An HTH arsR-type domain-containing protein from Actinomycetota poses a problem of mixed chemistry. The site considered here sets exposed hydrophobic side chains among arginines and small polar residues, so a partner must cover nonpolar surface without stranding charges or hydrogen-bonding groups. The structures and binding effects described here are all computed, and none has been measured.

The target sequence is MRKSAQGERVPLAGARIGKESPDMKVAAKLFDGFADPTRMSILAYLARRGEASVSEIVEAVGATQPRVSVHLQCLSWCGYVRGRREGRRAYYAIADERVLEILRLGDELLADNREHVEACEITGECTWTGERCR

The starting design, a helical minibinder of 87 residues, is SKKKTLVKKLRRLLKIMAKMAKGNDEDLWDEYMEAMDEVTEAIAEIKSEEEAEEAVKEAAEEVSEEASEEVVEDVLFFTKFYFHFNQ

Predicted complex (target, then binder):
Amino acid sequence: MRKSAQGERVPLAGARIGKESPDMKVAAKLFDGFADPTRMSILAYLARRGEASVSEIVEAVGATQPRVSVHLQCLSWCGYVRGRREGRRAYYAIADERVLEILRLGDELLADNREHVEACEITGECTWTGERCR
Amino acid sequence: SKKKTLVKKLRRLLKIMAKMAKGNDEDLWDEYMEAMDEVTEAIAEIKSEEEAEEAVKEAAEEVSEEASEEVVEDVLFFTKFYFHFNQ
């Protein structure tokens, strides 16, 4: 159920529309921040744990420490996670409750559309760098 | 030059990441964060993604005995990510 004093909100209502719109390009970049299996794994893990050390994230995700570290930097830069130091350990958590809402809504969409999403073949670029998704 | 500065910072970053890949060493996290901040500052002075990629490849050649191809790929990914979100 959507939360609003006005009842219904139109997404992106204040944004200009069009293929070349700067507003639509920025909105697309927001979602590019999520569009990676390693980053999604980090976010899903943090959503379950609330907060975790880098070492715990590395173990849970099953990627190398340098790879996890770079993705955490990317997520932090997007504003999706925030890090802190406590002694010798670095800890990360979801930075904003709305990131959790996006993940939850994404899960709901997948529940309704999984077969279509799994069957969708994306030819060409799957990342902003031109590399296929892994 | 700005490219030479970036190459120097990238060599340090690649060496630290290579050590991290060999084992989980929490003492390296402060060094990693510092090196990454310096690389980020140096990349901000570079005008093109292509020039930054050349700097990564140059730094990687200088430390090829220490840094694996996977570590180099992670740094290349970061540079592409930087330019994607800052252009």

The binder's first helix rests on target Gln65 and Pro66, its second runs past Val54, Ser69 and a cluster of arginines, and its fourth covers Val70, Cys74, Trp77 and Trp128. Each step makes two replacements in the current lead, initially the starting design. Replaced residues always belong to the binder, and the residues they touch belong to the target.

The first step combines E26Q and D74E. Glu26 hydrogen-bonds to target Ser55 and forms a salt bridge with Arg89, while Asp74 pairs with Arg67. The modelled interaction gets weaker. Glu74 preserves its salt bridge, but neutral Gln26 keeps only the bond to Ser55, making the lost charge pair the likelier cause.

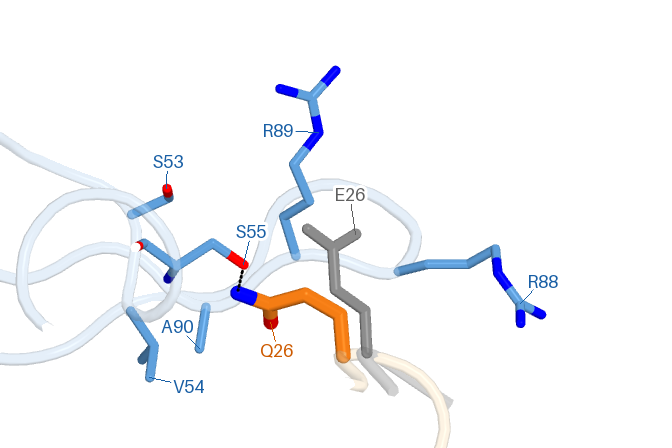
E26Q near target Ser55 and Arg89, with the old side chain in gray, the new one in orange and target residues in blue. Each close-up shows one of several predicted models, with close polar atoms joined by dashes; the text counts only contacts that most of the models share.

Next come W29L and F85M. Trp29 spreads over target Val54, Ser69, Arg85, Ala90 and Tyr92, and Phe85 lies against Lys29, Asp32 and Cys78. This variant is predicted to bind more tightly and becomes the current lead. Leu29 touches only Val54 and Met85 only Lys29, so their contacts do not explain the gain. A shift in seating may contribute, since binder Asn24 now bonds to the backbone of target Ser55.

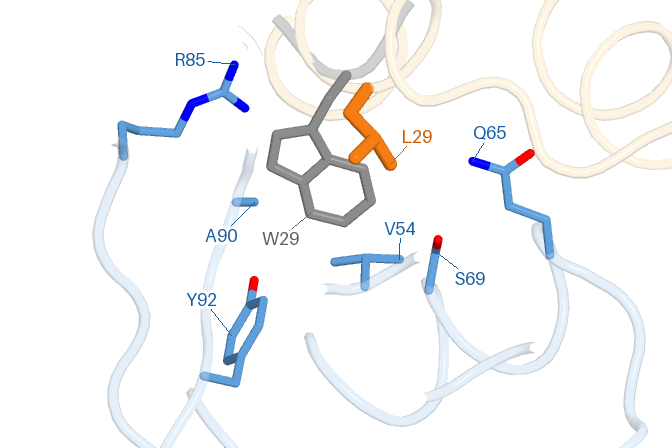
W29L among target Val54, Ser69, Arg85, Ala90 and Tyr92.

D25E and H84Y alter separate regions. Asp25 makes a backbone hydrogen bond to target Gln65. His84 makes one to Lys29, bonds to Asp32 and touches Trp128. Predicted binding weakens. Tyr84 retains those partners, but Glu25 has no lasting contact and binder Asn24 leaves target Ser55, suggesting a disturbed loop.

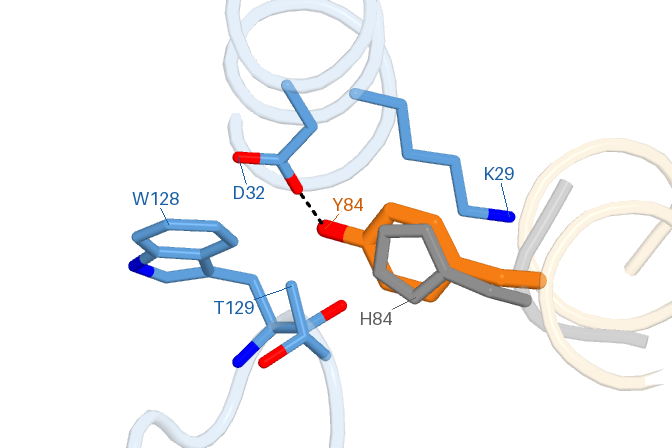
H84Y beside target Lys29, Asp32 and Trp128.

E26W and H84K replace the glutamate lying against target Ser55 and Arg89, and the histidine between Asp32 and Trp128. The pair is predicted to bind more weakly. Trp26 reaches Val54, Val58 and Gln65, while Lys84 pairs with Asp32 but leaves Trp128. These gains apparently cannot repay the loss of the Arg89 salt bridge and of binder Asn24's hold on Ser55.

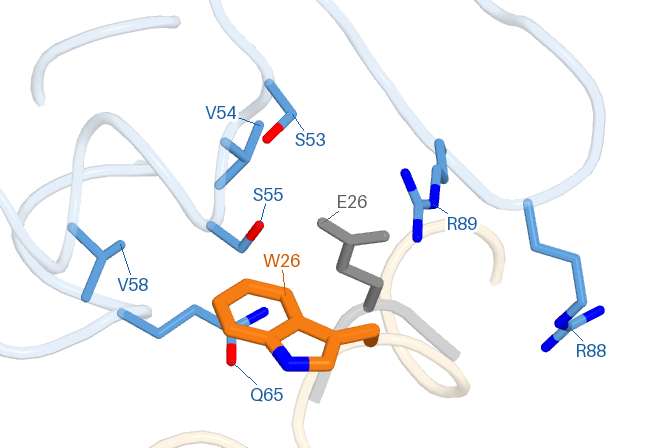
E26W with target Val54, Ser55, Val58, Gln65 and Arg89.

With D25S and H84D, the step revisits the aspartate bonded to target Gln65 and the histidine bonded to Asp32. The modelled interaction weakens. Ser25 adds contact with Gln65, but Asp84 keeps only the backbone bond to Lys29, perhaps repelled by the like charge of Asp32. Binder Asn24 again releases target Ser55.

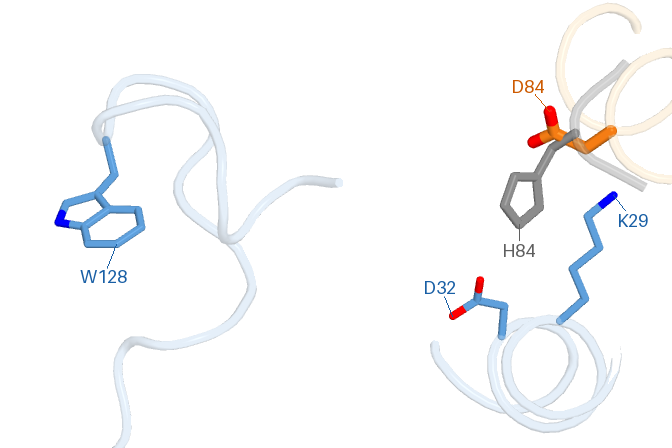
H84D near target Lys29, Asp32 and Trp128.

A21P changes an alanine resting on target Pro66, and E26Y changes the partner of Arg89. Predicted binding becomes much weaker. Tyr26 hydrogen-bonds to Arg89 but offers no charge, Pro21 merely grazes Gln65, and binder Asp25 loses its bond there. Proline, lacking an amide hydrogen, may distort the first helix and compound the missing salt bridge.

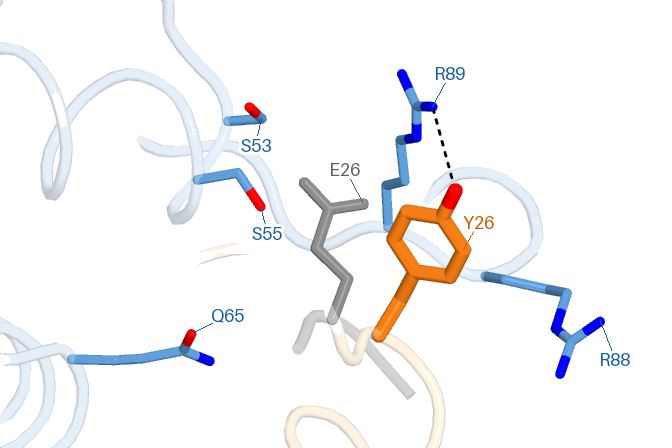
E26Y near target Ser55, Arg88 and Arg89.

In A21L with E70S, the outgoing residues are the same alanine on target Pro66 and a glutamate paired with Arg67. The modelled interaction is essentially unchanged, and the current lead stays. Leu21 extends to Thr64, while Ser70 scarcely reaches Arg67. Extra packing may offset the lost salt bridge, or neither may matter much.

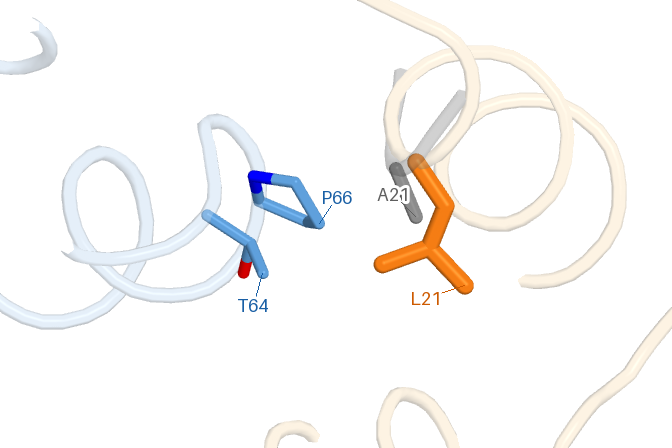
A21L beside target Thr64 and Pro66.

Y32F removes a hydroxyl and F81Y adds one. Tyr32 touches target Ser69 and bonds to the backbone of Val70, while Phe81 covers Cys74, Cys78 and Trp128. The variant is expected to bind more weakly. Phe32 still packs but cannot make the hydrogen bond, Tyr81 trades Trp128 for Gly33, and binder Asn24 loses Ser55. Either replacement could be responsible.

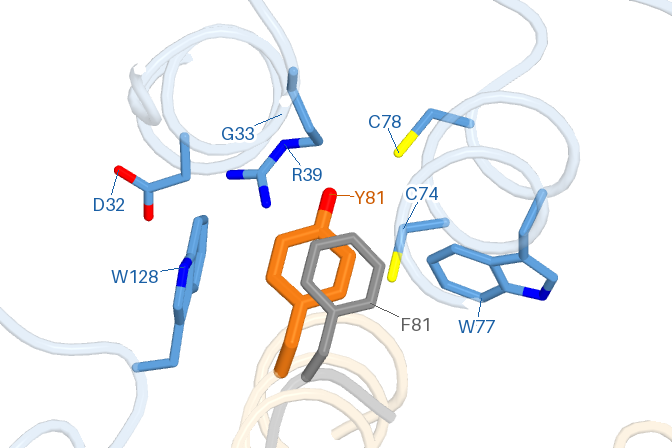
F81Y among target Gly33, Cys74, Cys78 and Trp128.

The next step joins L29F, at the leucine touching target Val54, with D74P, at the aspartate paired with Arg67. The modelled interaction gets weaker. Phe29 adds Ala90, and Pro74 touches Pro66, Arg67 and Val70. The salt bridge is gone, however, and proline may strain the fourth helix, so the phenylalanine cannot be judged separately.

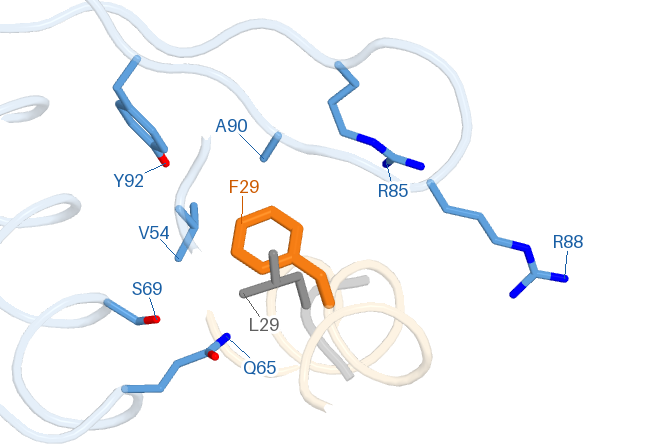
L29F near target Val54, Ala90 and Tyr92.

D30F and M33E both concern target Arg85, which forms a salt bridge with Asp30 and lies against Met33. Tighter binding is predicted, and this becomes the current lead. Glu33 takes over the salt bridge, while Phe30 only brushes the arginine. Position 33 may present the charge better, although neither replacement is tested alone.

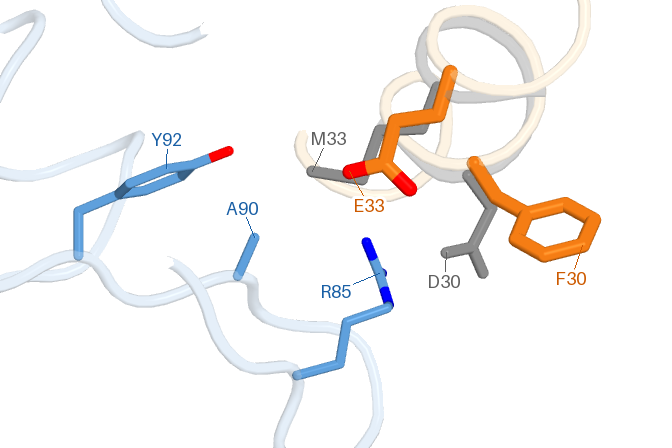
M33E and D30F with target Arg85, Ala90 and Tyr92.

V71K and F78V both fall in the fourth helix, where Val71 lightly touches target Pro66 and Phe78 rests on Trp77. The modelled interaction gets far weaker. Lys71 finds no stable partner, Val78 touches Val70 and Trp77, and binder Asn24 and Glu26 lose bonds to target Ser55. These contacts hardly explain so large a drop, which may reflect poorer packing within the binder.

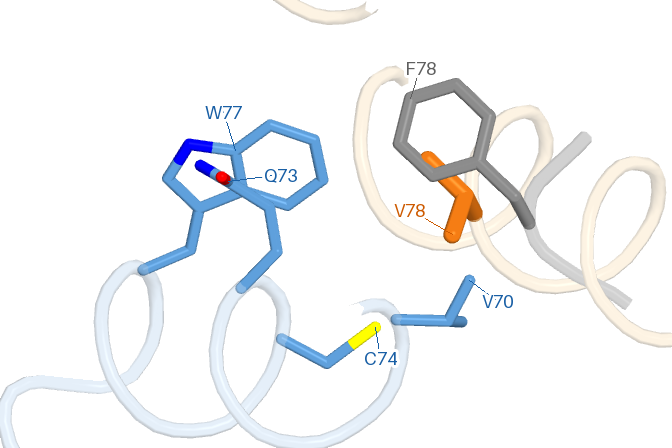
F78V near target Val70 and Trp77.

N24P and D25S change adjacent loop residues. Asn24 bonds to the side chain and backbone of target Ser55 and touches Val58, while Asp25 bonds to Gln65. This variant is predicted to bind more weakly. Both new residues only skim Gln65, and binder Glu26 also loses Ser55. Proline has no hydrogen-bond donor and probably reshapes the loop.

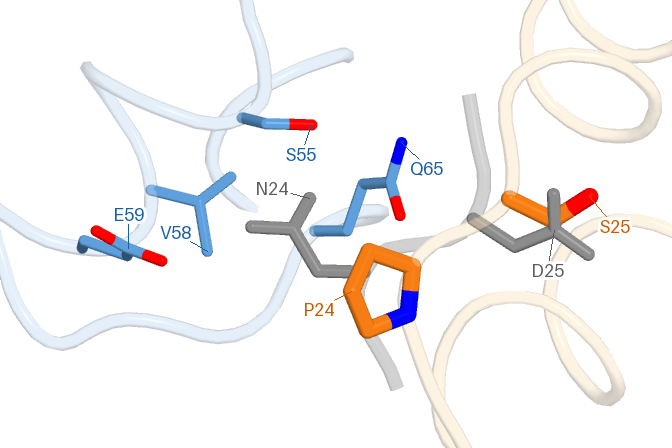
N24P and D25S near target Ser55, Val58 and Gln65.

E26D shortens the acid that contacts target Ser55 and Arg89, and L29Y replaces the leucine on Val54. The modelled interaction gets stronger, and both replacements enter the current lead. Asp26 holds both partners. Tyr29 spans Val54, Ser69, Ala90 and Tyr92, hydrogen-bonding to the last. Binder Phe30 now settles against target Arg88, Arg89 and Ala90, though binder Glu33 loses its salt bridge. Broader packing with the Arg89 charge pair intact plausibly explains the gain.

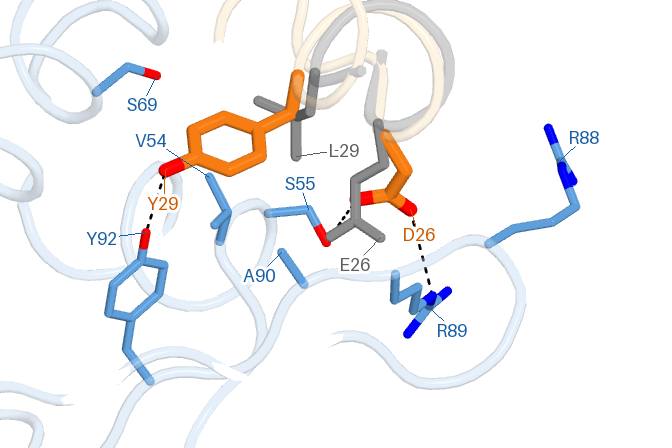
L29Y and E26D with target Val54, Ser55, Ser69, Arg89, Ala90 and Tyr92.

K8R is then paired with Y32H. Lys8 has no regular target contact, whereas Tyr32 bonds to the backbone of target Ser69 and Val70. Weaker binding is predicted. Arg8 remains unengaged, and His32 touches Ser69 without either bond, probably because it lacks tyrosine's reach.

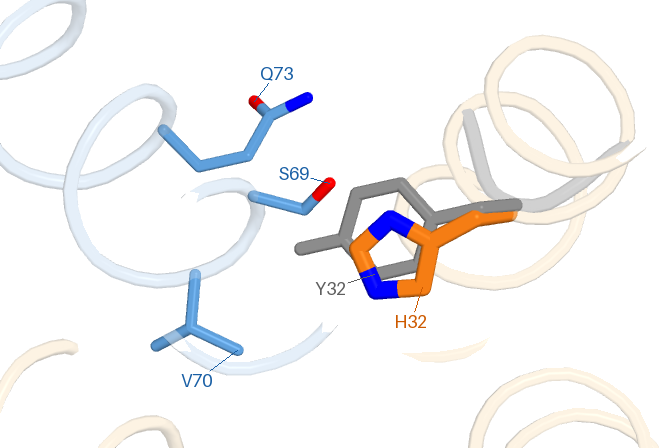
Y32H beside target Ser69 and Val70.

D25N and Y82M replace the aspartate whose backbone bond engages target Gln65 and a tyrosine lying on Trp77. Predicted binding stays about level, and the current lead is retained. Asn25 and Met82 preserve those contacts, suggesting that neither the charge at 25 nor the ring at 82 is essential.

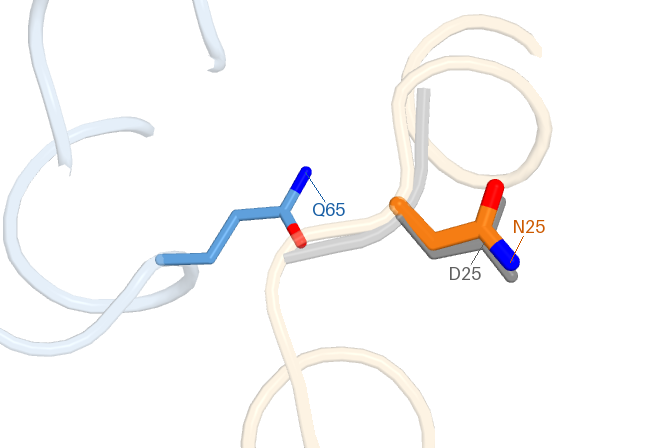
D25N beside target Gln65.

Y32H returns with K47E, altering the tyrosine bonded to the target backbone and a lysine with no persistent target contact. The modelled interaction gets weaker. Glu47 stays unengaged, and His32 bonds to Ser69 but loses both backbone bonds. Two declines with different noncontacting companions point to position 32.

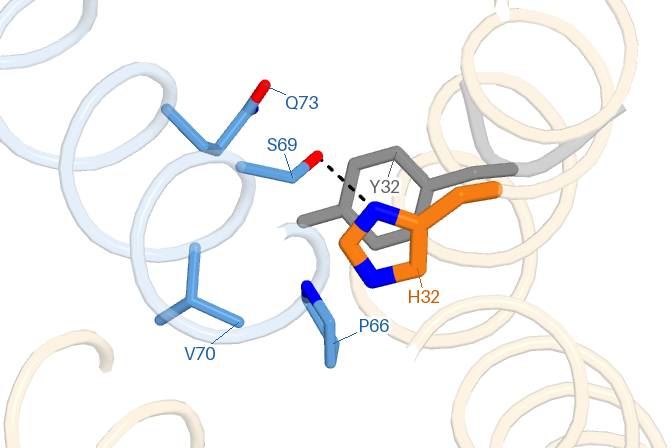
Y32H with target Pro66, Ser69, Val70 and Gln73.

The best design overall carries E26D, W29Y, D30F, M33E and F85M relative to the start. It is predicted to bind far more tightly than the starting design, with a confidently modelled interface.

Its sequence is SKKKTLVKKLRRLLKIMAKMAKGNDDDLYFEYEEAMDEVTEAIAEIKSEEEAEEAVKEAAEEVSEEASEEVVEDVLFFTKFYFHMNQ

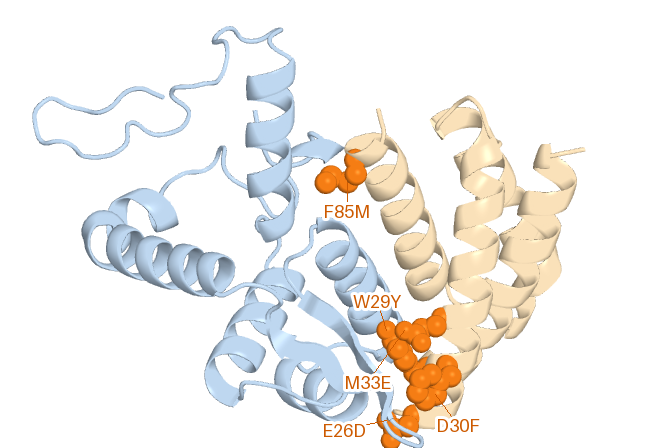
The final complex, with the target in pale blue, the binder in pale orange and side chains that differ from the start as orange spheres.

Against this target, the predictions favor an acid at binder position 26 for target Arg89, and a loop in which binder Asn24 and Asp25 hold target Ser55 and Gln65. They favor tyrosine at 29, reaching target Val54 and Tyr92, phenylalanine at 30 against the arginine cluster, and tyrosine at 32 for the backbone of target Ser69 and Val70. On the fourth helix, the favored arrangement sets binder Asp74 against target Arg67, binder Phe77, Phe78 and Phe81 on the hydrophobic patch around target Cys74, Trp77 and Trp128, and binder His84 beside target Asp32.

Binder positions 21 and 82 appear to tolerate other hydrophobic side chains. The predictions discourage neutralizing position 26, replacing Tyr32 or His84, combining lysine at 71 with valine at 78, and placing proline at 21, 24 or 74. Because replacements come in pairs, these preferences are firmest where they recur.